Fitting a nanobody to an acidic patch on a YCII-related protein

An acidic surface is awkward to cover. Its carboxylates are comfortable in water, and a binder that buries them has to supply hydrogen bonds or positive charges in return, while also fitting any nonpolar groups nearby. That is the problem posed by this site on a YCII-related domain-containing protein from Actinomycetes, where aspartates and a glutamate lie beside hydrophobic stretches of helix.

The target sequence: MSHFVYKLVPPRPTFGPGDMSDDEAAVMGRHGAYWSGLLADGTAVVFGPVVDPAGNWGLGIVRADCEDEVRAISAADPAITSGLARVEILPMPVGIGRD

The starting binder, a nanobody (VHH): QVQLVESGGALVQPGGSLRLSCAASGFTFTGGPRRWYRQAPGKEREWVATIYSVRNPTAYEDSVKGRFTISRDDARNTVYLQMNSLKPEDTAVYYCAKQEVDIITGRVYRSWGQGTQVTVSS

Folding the sequences together gives this model.
Amino acid sequence: MSHFVYKLVPPRPTFGPGDMSDDEAAVMGRHGAYWSGLLADGTAVVFGPVVDPAGNWGLGIVRADCEDEVRAISAADPAITSGLARVEILPMPVGIGRD
Amino acid sequence: QVQLVESGGALVQPGGSLRLSCAASGFTFTGGPRRWYRQAPGKEREWVATIYSVRNPTAYEDSVKGRFTISRDDARNTVYLQMNSLKPEDTAVYYCAKQEVDIITGRVYRSWGQGTQVTVSS
């Protein structure tokens, strides 16, 4: 098992560039920097916002040996540690991608 | 190529402590997760602990939580495993692994050490 879905659930369905306080935007800045680091070290495959009619959300695809490793990733994520967002972690047991 | 060398394995009594080290050498960068695994005789290799390079979060296999601590010293390109309250069931060869990214191709791969023997016996 080598991949997991990391779903970042925002505080409200309208959350996004047009709907953030200054404090929320600062948290999302630190969150972006954190995930850019995960991308650079090969932990993250891809991450970004998902446009969804039911409300936008964040997606990350991560390489990990087990869900406990992904929970460790979330425990250091500024979006989670601040209380701004919550995470849903789902296994992706077969990941096919370009190397 | 990265070479990984584990050290610090020994024979200890139950309840004792050991500190394992895993030094990386060769042309390397300090980034990426570092992991410890162990393999007891006749068993499959099992994951023990992970430390990430970004903000250094850690994860542990349930049976070692509270007894083992993983840490890293990126300046020395070394990862450590502090093992306390050792039990006979901790007897195994301990291996370290380092995740790498090929900067040209983007391929993610792991390098492995040769292992160090830990024996917990009265």

Residues are numbered sequentially along each chain, not by an antibody scheme, and CDR1, CDR2 and CDR3 are the nanobody's variable loops. All structures and effects on binding are computed rather than measured, so they may be mistaken. Each round makes a change to the parent, meaning the best design so far, and the change is carried forward only if the variant outranks it.

1. R35H ranks far worse than the starting design. In the parent, Arg35 of CDR1 forms a salt bridge with the target's Glu69, whereas the histidine variant has no reliably predicted binding arrangement. Histidine is shorter and mostly uncharged at neutral pH, so it probably lacks both the reach and the charge to serve this carboxylate.

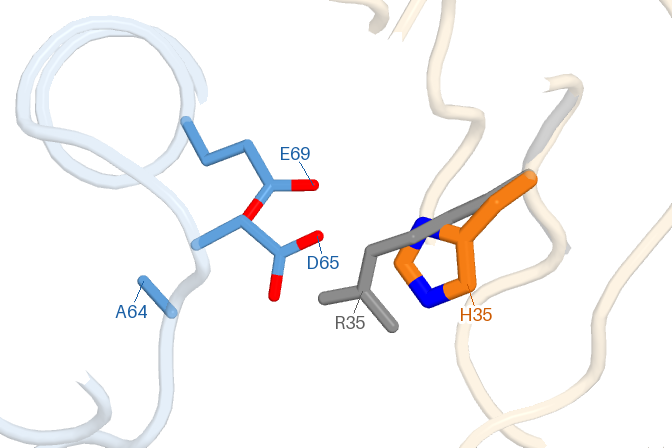
R35H is laid onto the parent's pose, with the old side chain in gray, the new one in orange and target residues Ala64, Asp65 and Glu69 in blue. Only one of the repeated predictions is pictured each time, with dashes for its possible hydrogen bonds; a bond that most other predictions lack is treated as absent in the text.

2. G32Y is predicted to be very damaging. Gly32 of CDR1 only grazes the target's Asp41, and with tyrosine there the nanobody's placement becomes uncertain. A residue can matter without making much contact: glycine may be needed because space is tight, or because it allows a backbone shape that other residues resist.

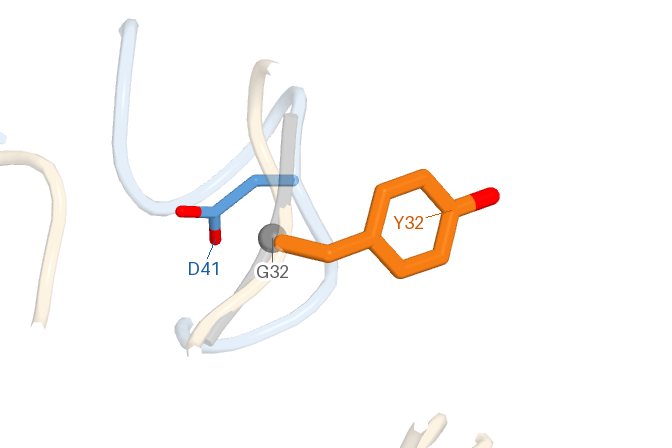
G32Y is overlaid on the parent's pose beside the target's Asp41.

3. V108Q underperforms badly in silico. Val108 in CDR3 rests against the target's Gly42 and Arg63, and no dependable complex emerges with glutamine. The likely cost is exchanging a compact, nonpolar side chain for a longer, flexible one whose amide needs partners of its own.

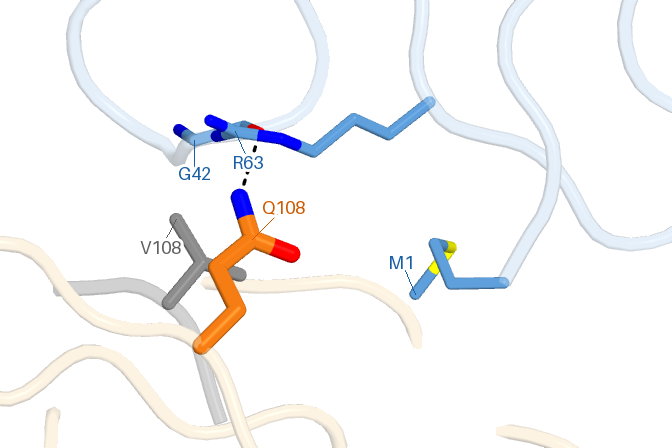
V108Q is shown with target residues Met1, Gly42 and Arg63.

4. V108L ranks worse than the parent. Leucine keeps the hydrophobic character of the valine that lies against the target's Gly42 and Arg63, yet its docking is also unresolved. The penalty is smaller than with glutamine, and together the results suggest that this spot prefers valine's short, branched shape as well as its nonpolar surface.

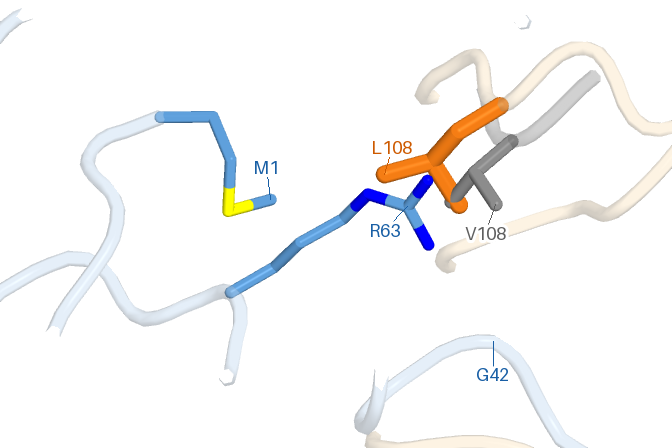
V108L appears alongside the target's Met1, Gly42 and Arg63.

5. T58F is predicted to impair binding severely. Thr58 in CDR2 has only glancing contact with the target's Ala72, and the phenylalanine variant cannot be placed with confidence. So slight a contact does not explain the loss, though the ring might disturb the binder's neighboring Pro57 and Ala59, both of which lie against the target.

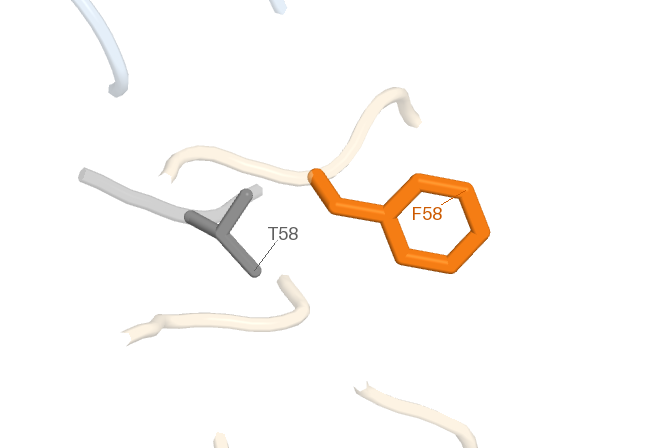
T58F is shown with no target residue close enough to draw.

6. With G32K, the design ranks far worse. Lysine might seem a natural partner for the target's Asp41, which Gly32 brushes, but the prediction settles on no clear complex. An aromatic ring and a flexible cation now fare alike here, strengthening the inference that the loop needs glycine's small size or backbone freedom.

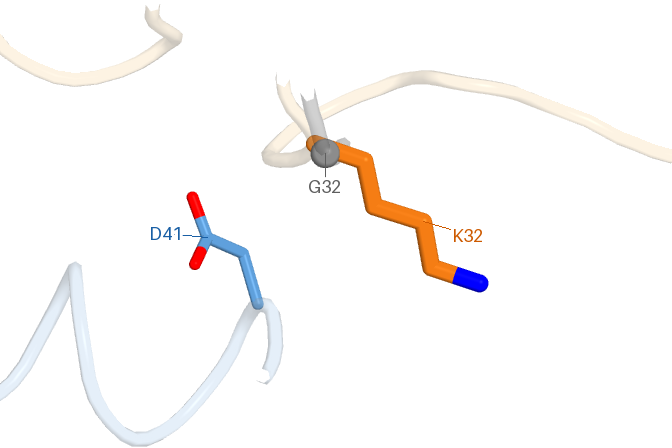
G32K is superimposed on the parent's pose near the target's Asp41.

7. I103P is predicted to be highly advantageous, and this variant becomes the parent. Neither isoleucine nor proline at this CDR3 position keeps up any contact with the target, so contacts do not account for the gain. Proline restricts backbone rotation and may hold the loop in a shape suited to binding, reducing the cost of ordering it.

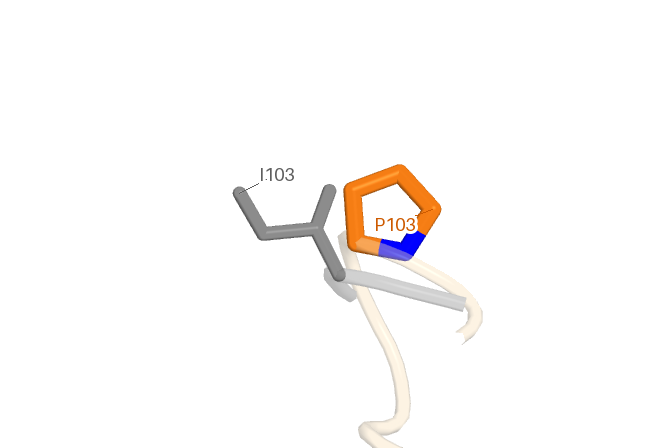
I103P is shown with no target residue within drawing range.

8. Y52I underperforms the new parent in silico. Tyr52 in CDR2 leans on the target's Ile73, while isoleucine touches both Ala72 and Ile73. Elsewhere, the binder's Arg35 gains a salt bridge to target Asp65, its Ala59 meets target Asp68, and its Gln99 adds a hydrogen bond to the backbone of target Gly42. However, the binder's Arg55 loses its packing and backbone hydrogen bond with target Ala76. Isoleucine branches close to the backbone and may shift how the loop sits, at a cost the added contacts do not repay.

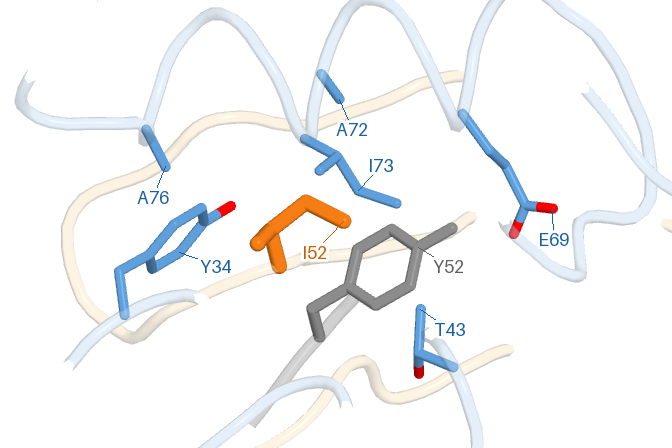
Y52I is shown among target residues Tyr34, Thr43, Glu69, Ala72, Ile73 and Ala76.

9. R34W is predicted to be harmless, ranking about level with the parent, and is not kept. Neither the binder's Arg34, in CDR1, nor its tryptophan replacement steadily engages the target. That may be why so large a change in chemistry has so little effect.

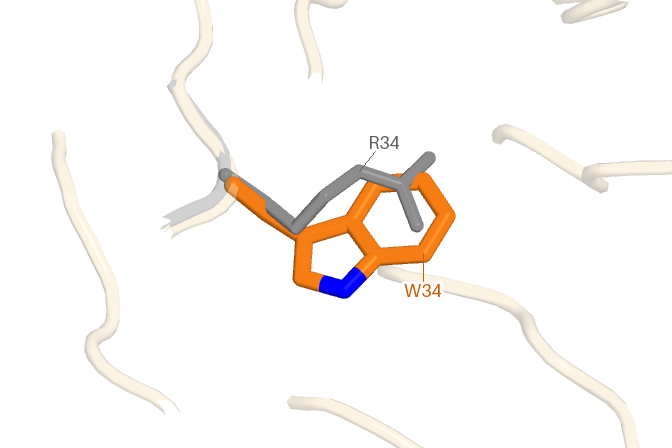
The binder's R34W change is shown with no target residue near enough to include.

10. Y52L is predicted to be tolerated, with no clear gain or loss, so the parent stays. Leucine preserves tyrosine's contact with the target's Ile73. The binder's Ala59 picks up target Asp68, while its framework residue Trp47 loses touch with target Glu69. Position 52 apparently can do without a ring or a hydroxyl, provided the hydrophobic side chain has a suitable shape.

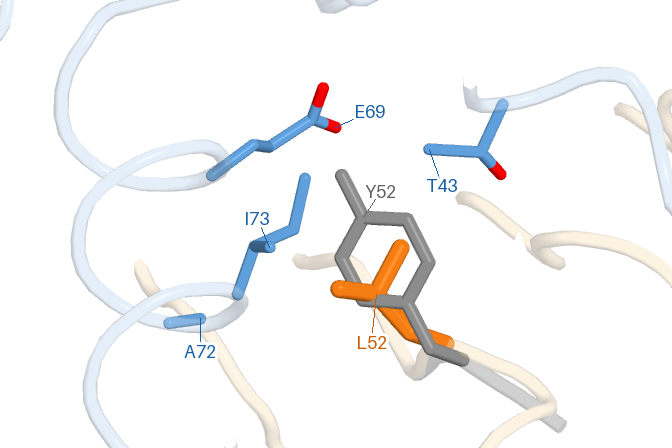
Y52L appears with the target's Thr43, Glu69, Ala72 and Ile73.

11. T50R is predicted to be very harmful. Thr50 in CDR2 both nestles against the target's Glu69 and hydrogen-bonds to it, while the arginine variant yields no trustworthy binding geometry. Although its charge complements the site, arginine is probably too long for a space that threonine already spans.

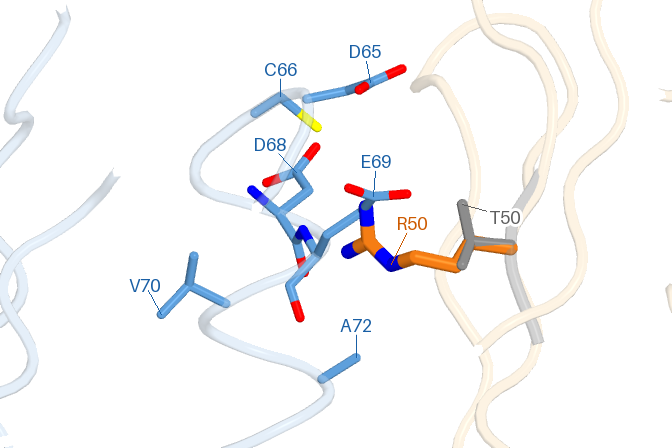
T50R is laid onto the parent's pose with target residues Asp65, Cys66, Asp68, Glu69, Val70 and Ala72.

12. Q99F ranks far worse. Gln99 in CDR3 makes a hydrogen bond to the backbone of the target's Asp41, and with phenylalanine the complex is left in doubt. A phenyl ring cannot replace that bond, which plausibly leaves a polar backbone group without its partner.

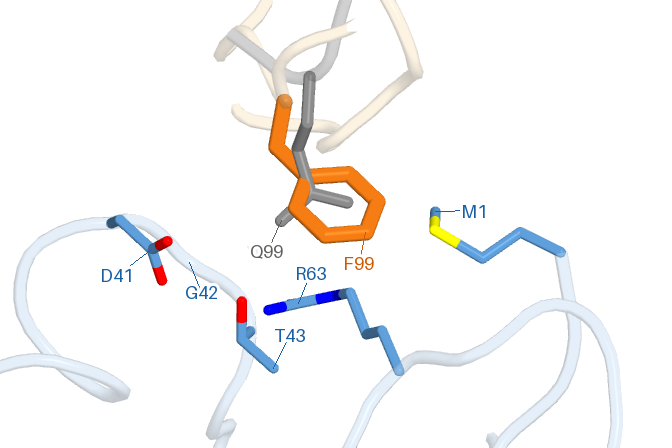
Q99F is shown with target residues Met1, Asp41, Gly42, Thr43 and Arg63.

13. Y52R underperforms by a wide margin in silico. The parent's tyrosine sits against the target's Ile73, but no convincing arrangement is found for arginine. Despite the acids nearby, this position seems to address a nonpolar patch, where burying a charge would be expensive.

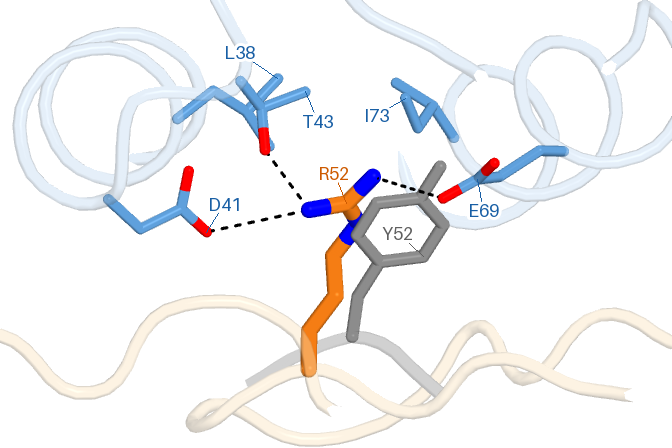
Y52R is drawn beside the target's Leu38, Asp41, Thr43, Glu69 and Ile73.

14. R110I is predicted to impair binding greatly. Arg110 in CDR3 forms a salt bridge with the target's Asp65 and lies against its Met1, and the isoleucine variant has no well-defined docking. Isoleucine could in principle offer nonpolar contact, but it has nothing for a carboxylate, so the missing charge pair is a likely cause.

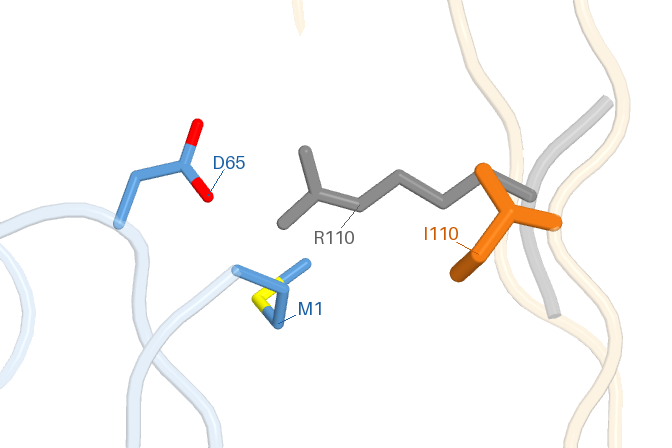
R110I is shown next to the target's Met1 and Asp65.

15. Y52F is predicted to improve binding, and it joins I103P in the parent. Phenylalanine retains the contact with the target's Ile73 and adds packing against its Thr43 and Glu69. The only chemical difference is the loss of a hydroxyl, which may let the ring settle more closely without burying a polar group.

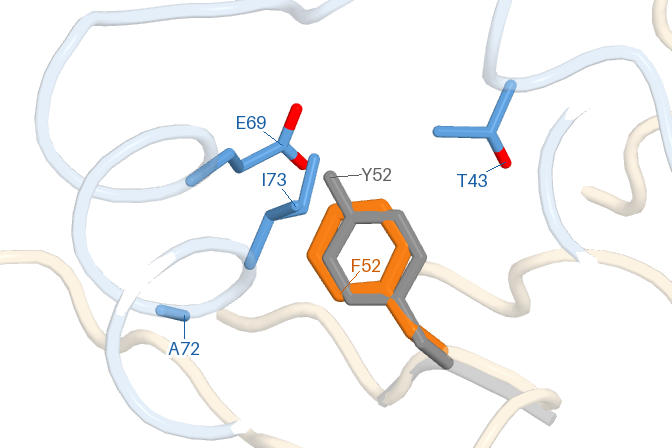
Y52F is shown among target residues Thr43, Glu69, Ala72 and Ile73.

16. R35T ranks far worse than this updated parent, in which Arg35 lies against the target's Asp65 and forms salt bridges to both Asp65 and Glu69. With threonine, the nanobody's position is uncertain. As with histidine, a shorter, neutral side chain seems unable to stand in for a long cation reaching these acids.

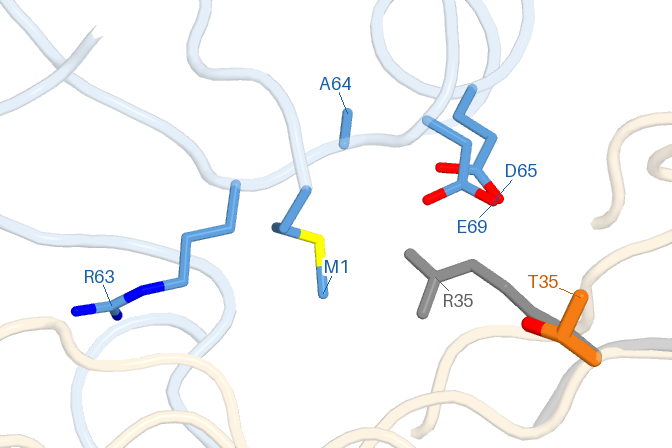
R35T is overlaid on the parent's pose with the target's Met1, Arg63, Ala64, Asp65 and Glu69.

17. V54L is predicted to be harmful. Val54 in CDR2 fits against Tyr34, Gly37 and Leu38 on a target helix, and leucine touches the same residues. The binder's Ala59 gains contact with target Asp68, but its Phe52 loses target Thr43. The extra length may nudge CDR2 away from its best fit.

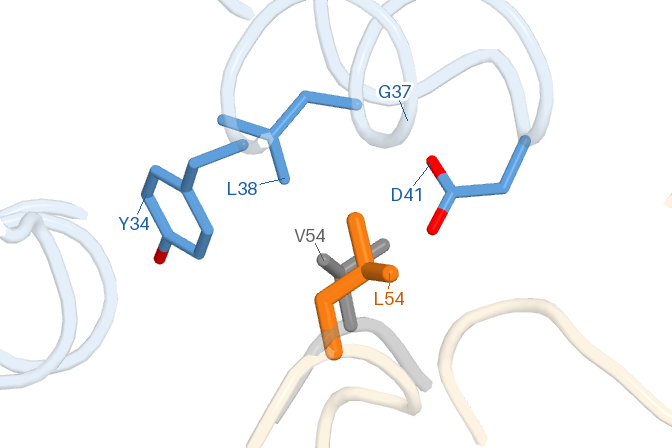
V54L appears with target residues Tyr34, Gly37, Leu38 and Asp41.

18. Q99F, now made in the parent carrying Phe52, again ranks far worse. This time the ring is modelled against the target's Met1, Gly42 and Arg63, and the binder's Tyr37 gains packing with target Asp65. Glutamine's hydrogen bond to the backbone of target Asp41 is gone, however, and the added packing appears to be a poor substitute.

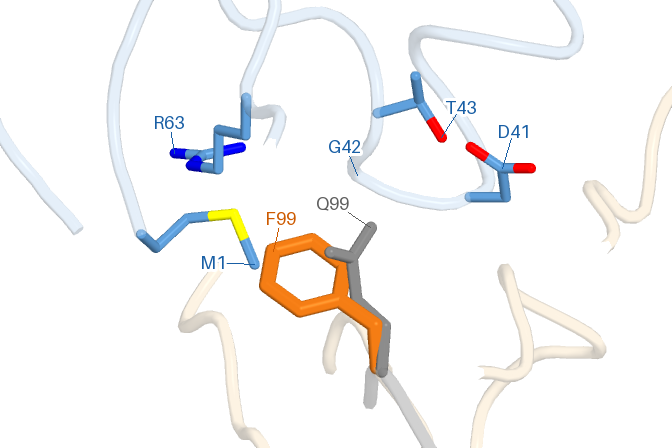
Q99F is drawn alongside the target's Met1, Asp41, Gly42, Thr43 and Arg63.

19. V54F is predicted to be severely damaging. Phenylalanine keeps valine's contact with the target's Tyr34 but gives up Gly37 and Leu38, and the binder's Phe52 again loses target Thr43. Target Asp68 gains packing from the binder's Ala59 and a salt bridge from its Lys65, without making up the difference. The decline from valine to leucine to phenylalanine suggests a shallow hollow with little room to spare.

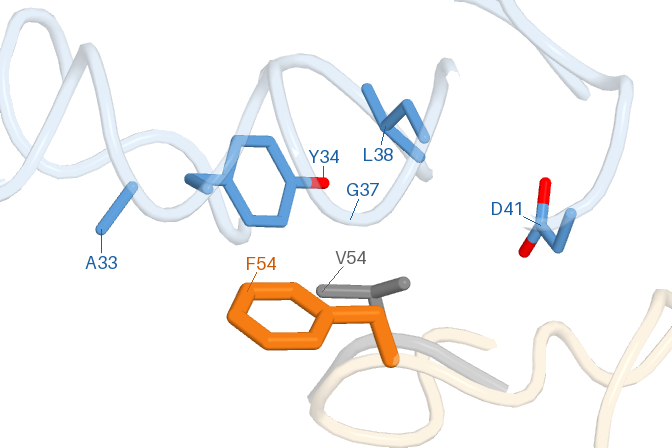
V54F is shown with the target's Ala33, Tyr34, Gly37, Leu38 and Asp41.

The best design overall is Y52F/I103P, which ranks far better than the start and has a confidently predicted interface.

Its sequence: QVQLVESGGALVQPGGSLRLSCAASGFTFTGGPRRWYRQAPGKEREWVATIFSVRNPTAYEDSVKGRFTISRDDARNTVYLQMNSLKPEDTAVYYCAKQEVDPITGRVYRSWGQGTQVTVSS

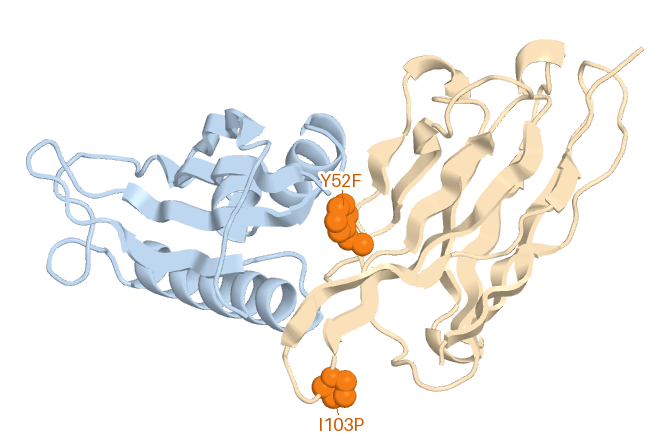
The whole complex shows the target in pale blue and the binder in pale orange, with the side chains changed by Y52F/I103P as orange spheres.

The predictions favor a binder that meets this target's acids with precisely placed partners. The binder's Arg35 pairs with target Asp65 and Glu69, and its Arg110 with Asp65, and both positions appear to need a long, positive side chain. Neutral hydrogen bonds complete the pattern, from the binder's small Thr50 to target Glu69 and from its Gln99 to the backbone of target Asp41. The binder's Tyr37 and Ser53 also hydrogen-bond to target Asp65 and Asp41 respectively, although no round tests them.

For packing, the predictions favor a close match in size. Binder position 52 does best with phenylalanine against target Ile73, while positions 54 and 108 prefer compact valine to the larger residues tried. Loop shape seems to count too, with glycine favored at binder position 32 and proline at 103 despite little or no target contact.

The changes to avoid are those that trade a salt bridge or hydrogen bond for nonpolar surface, or add bulk at binder positions 32, 54, 58 or 108. Nor is extra positive charge a shortcut: at binder positions 32, 50 and 52 it is predicted to be very damaging, even against so acidic a site.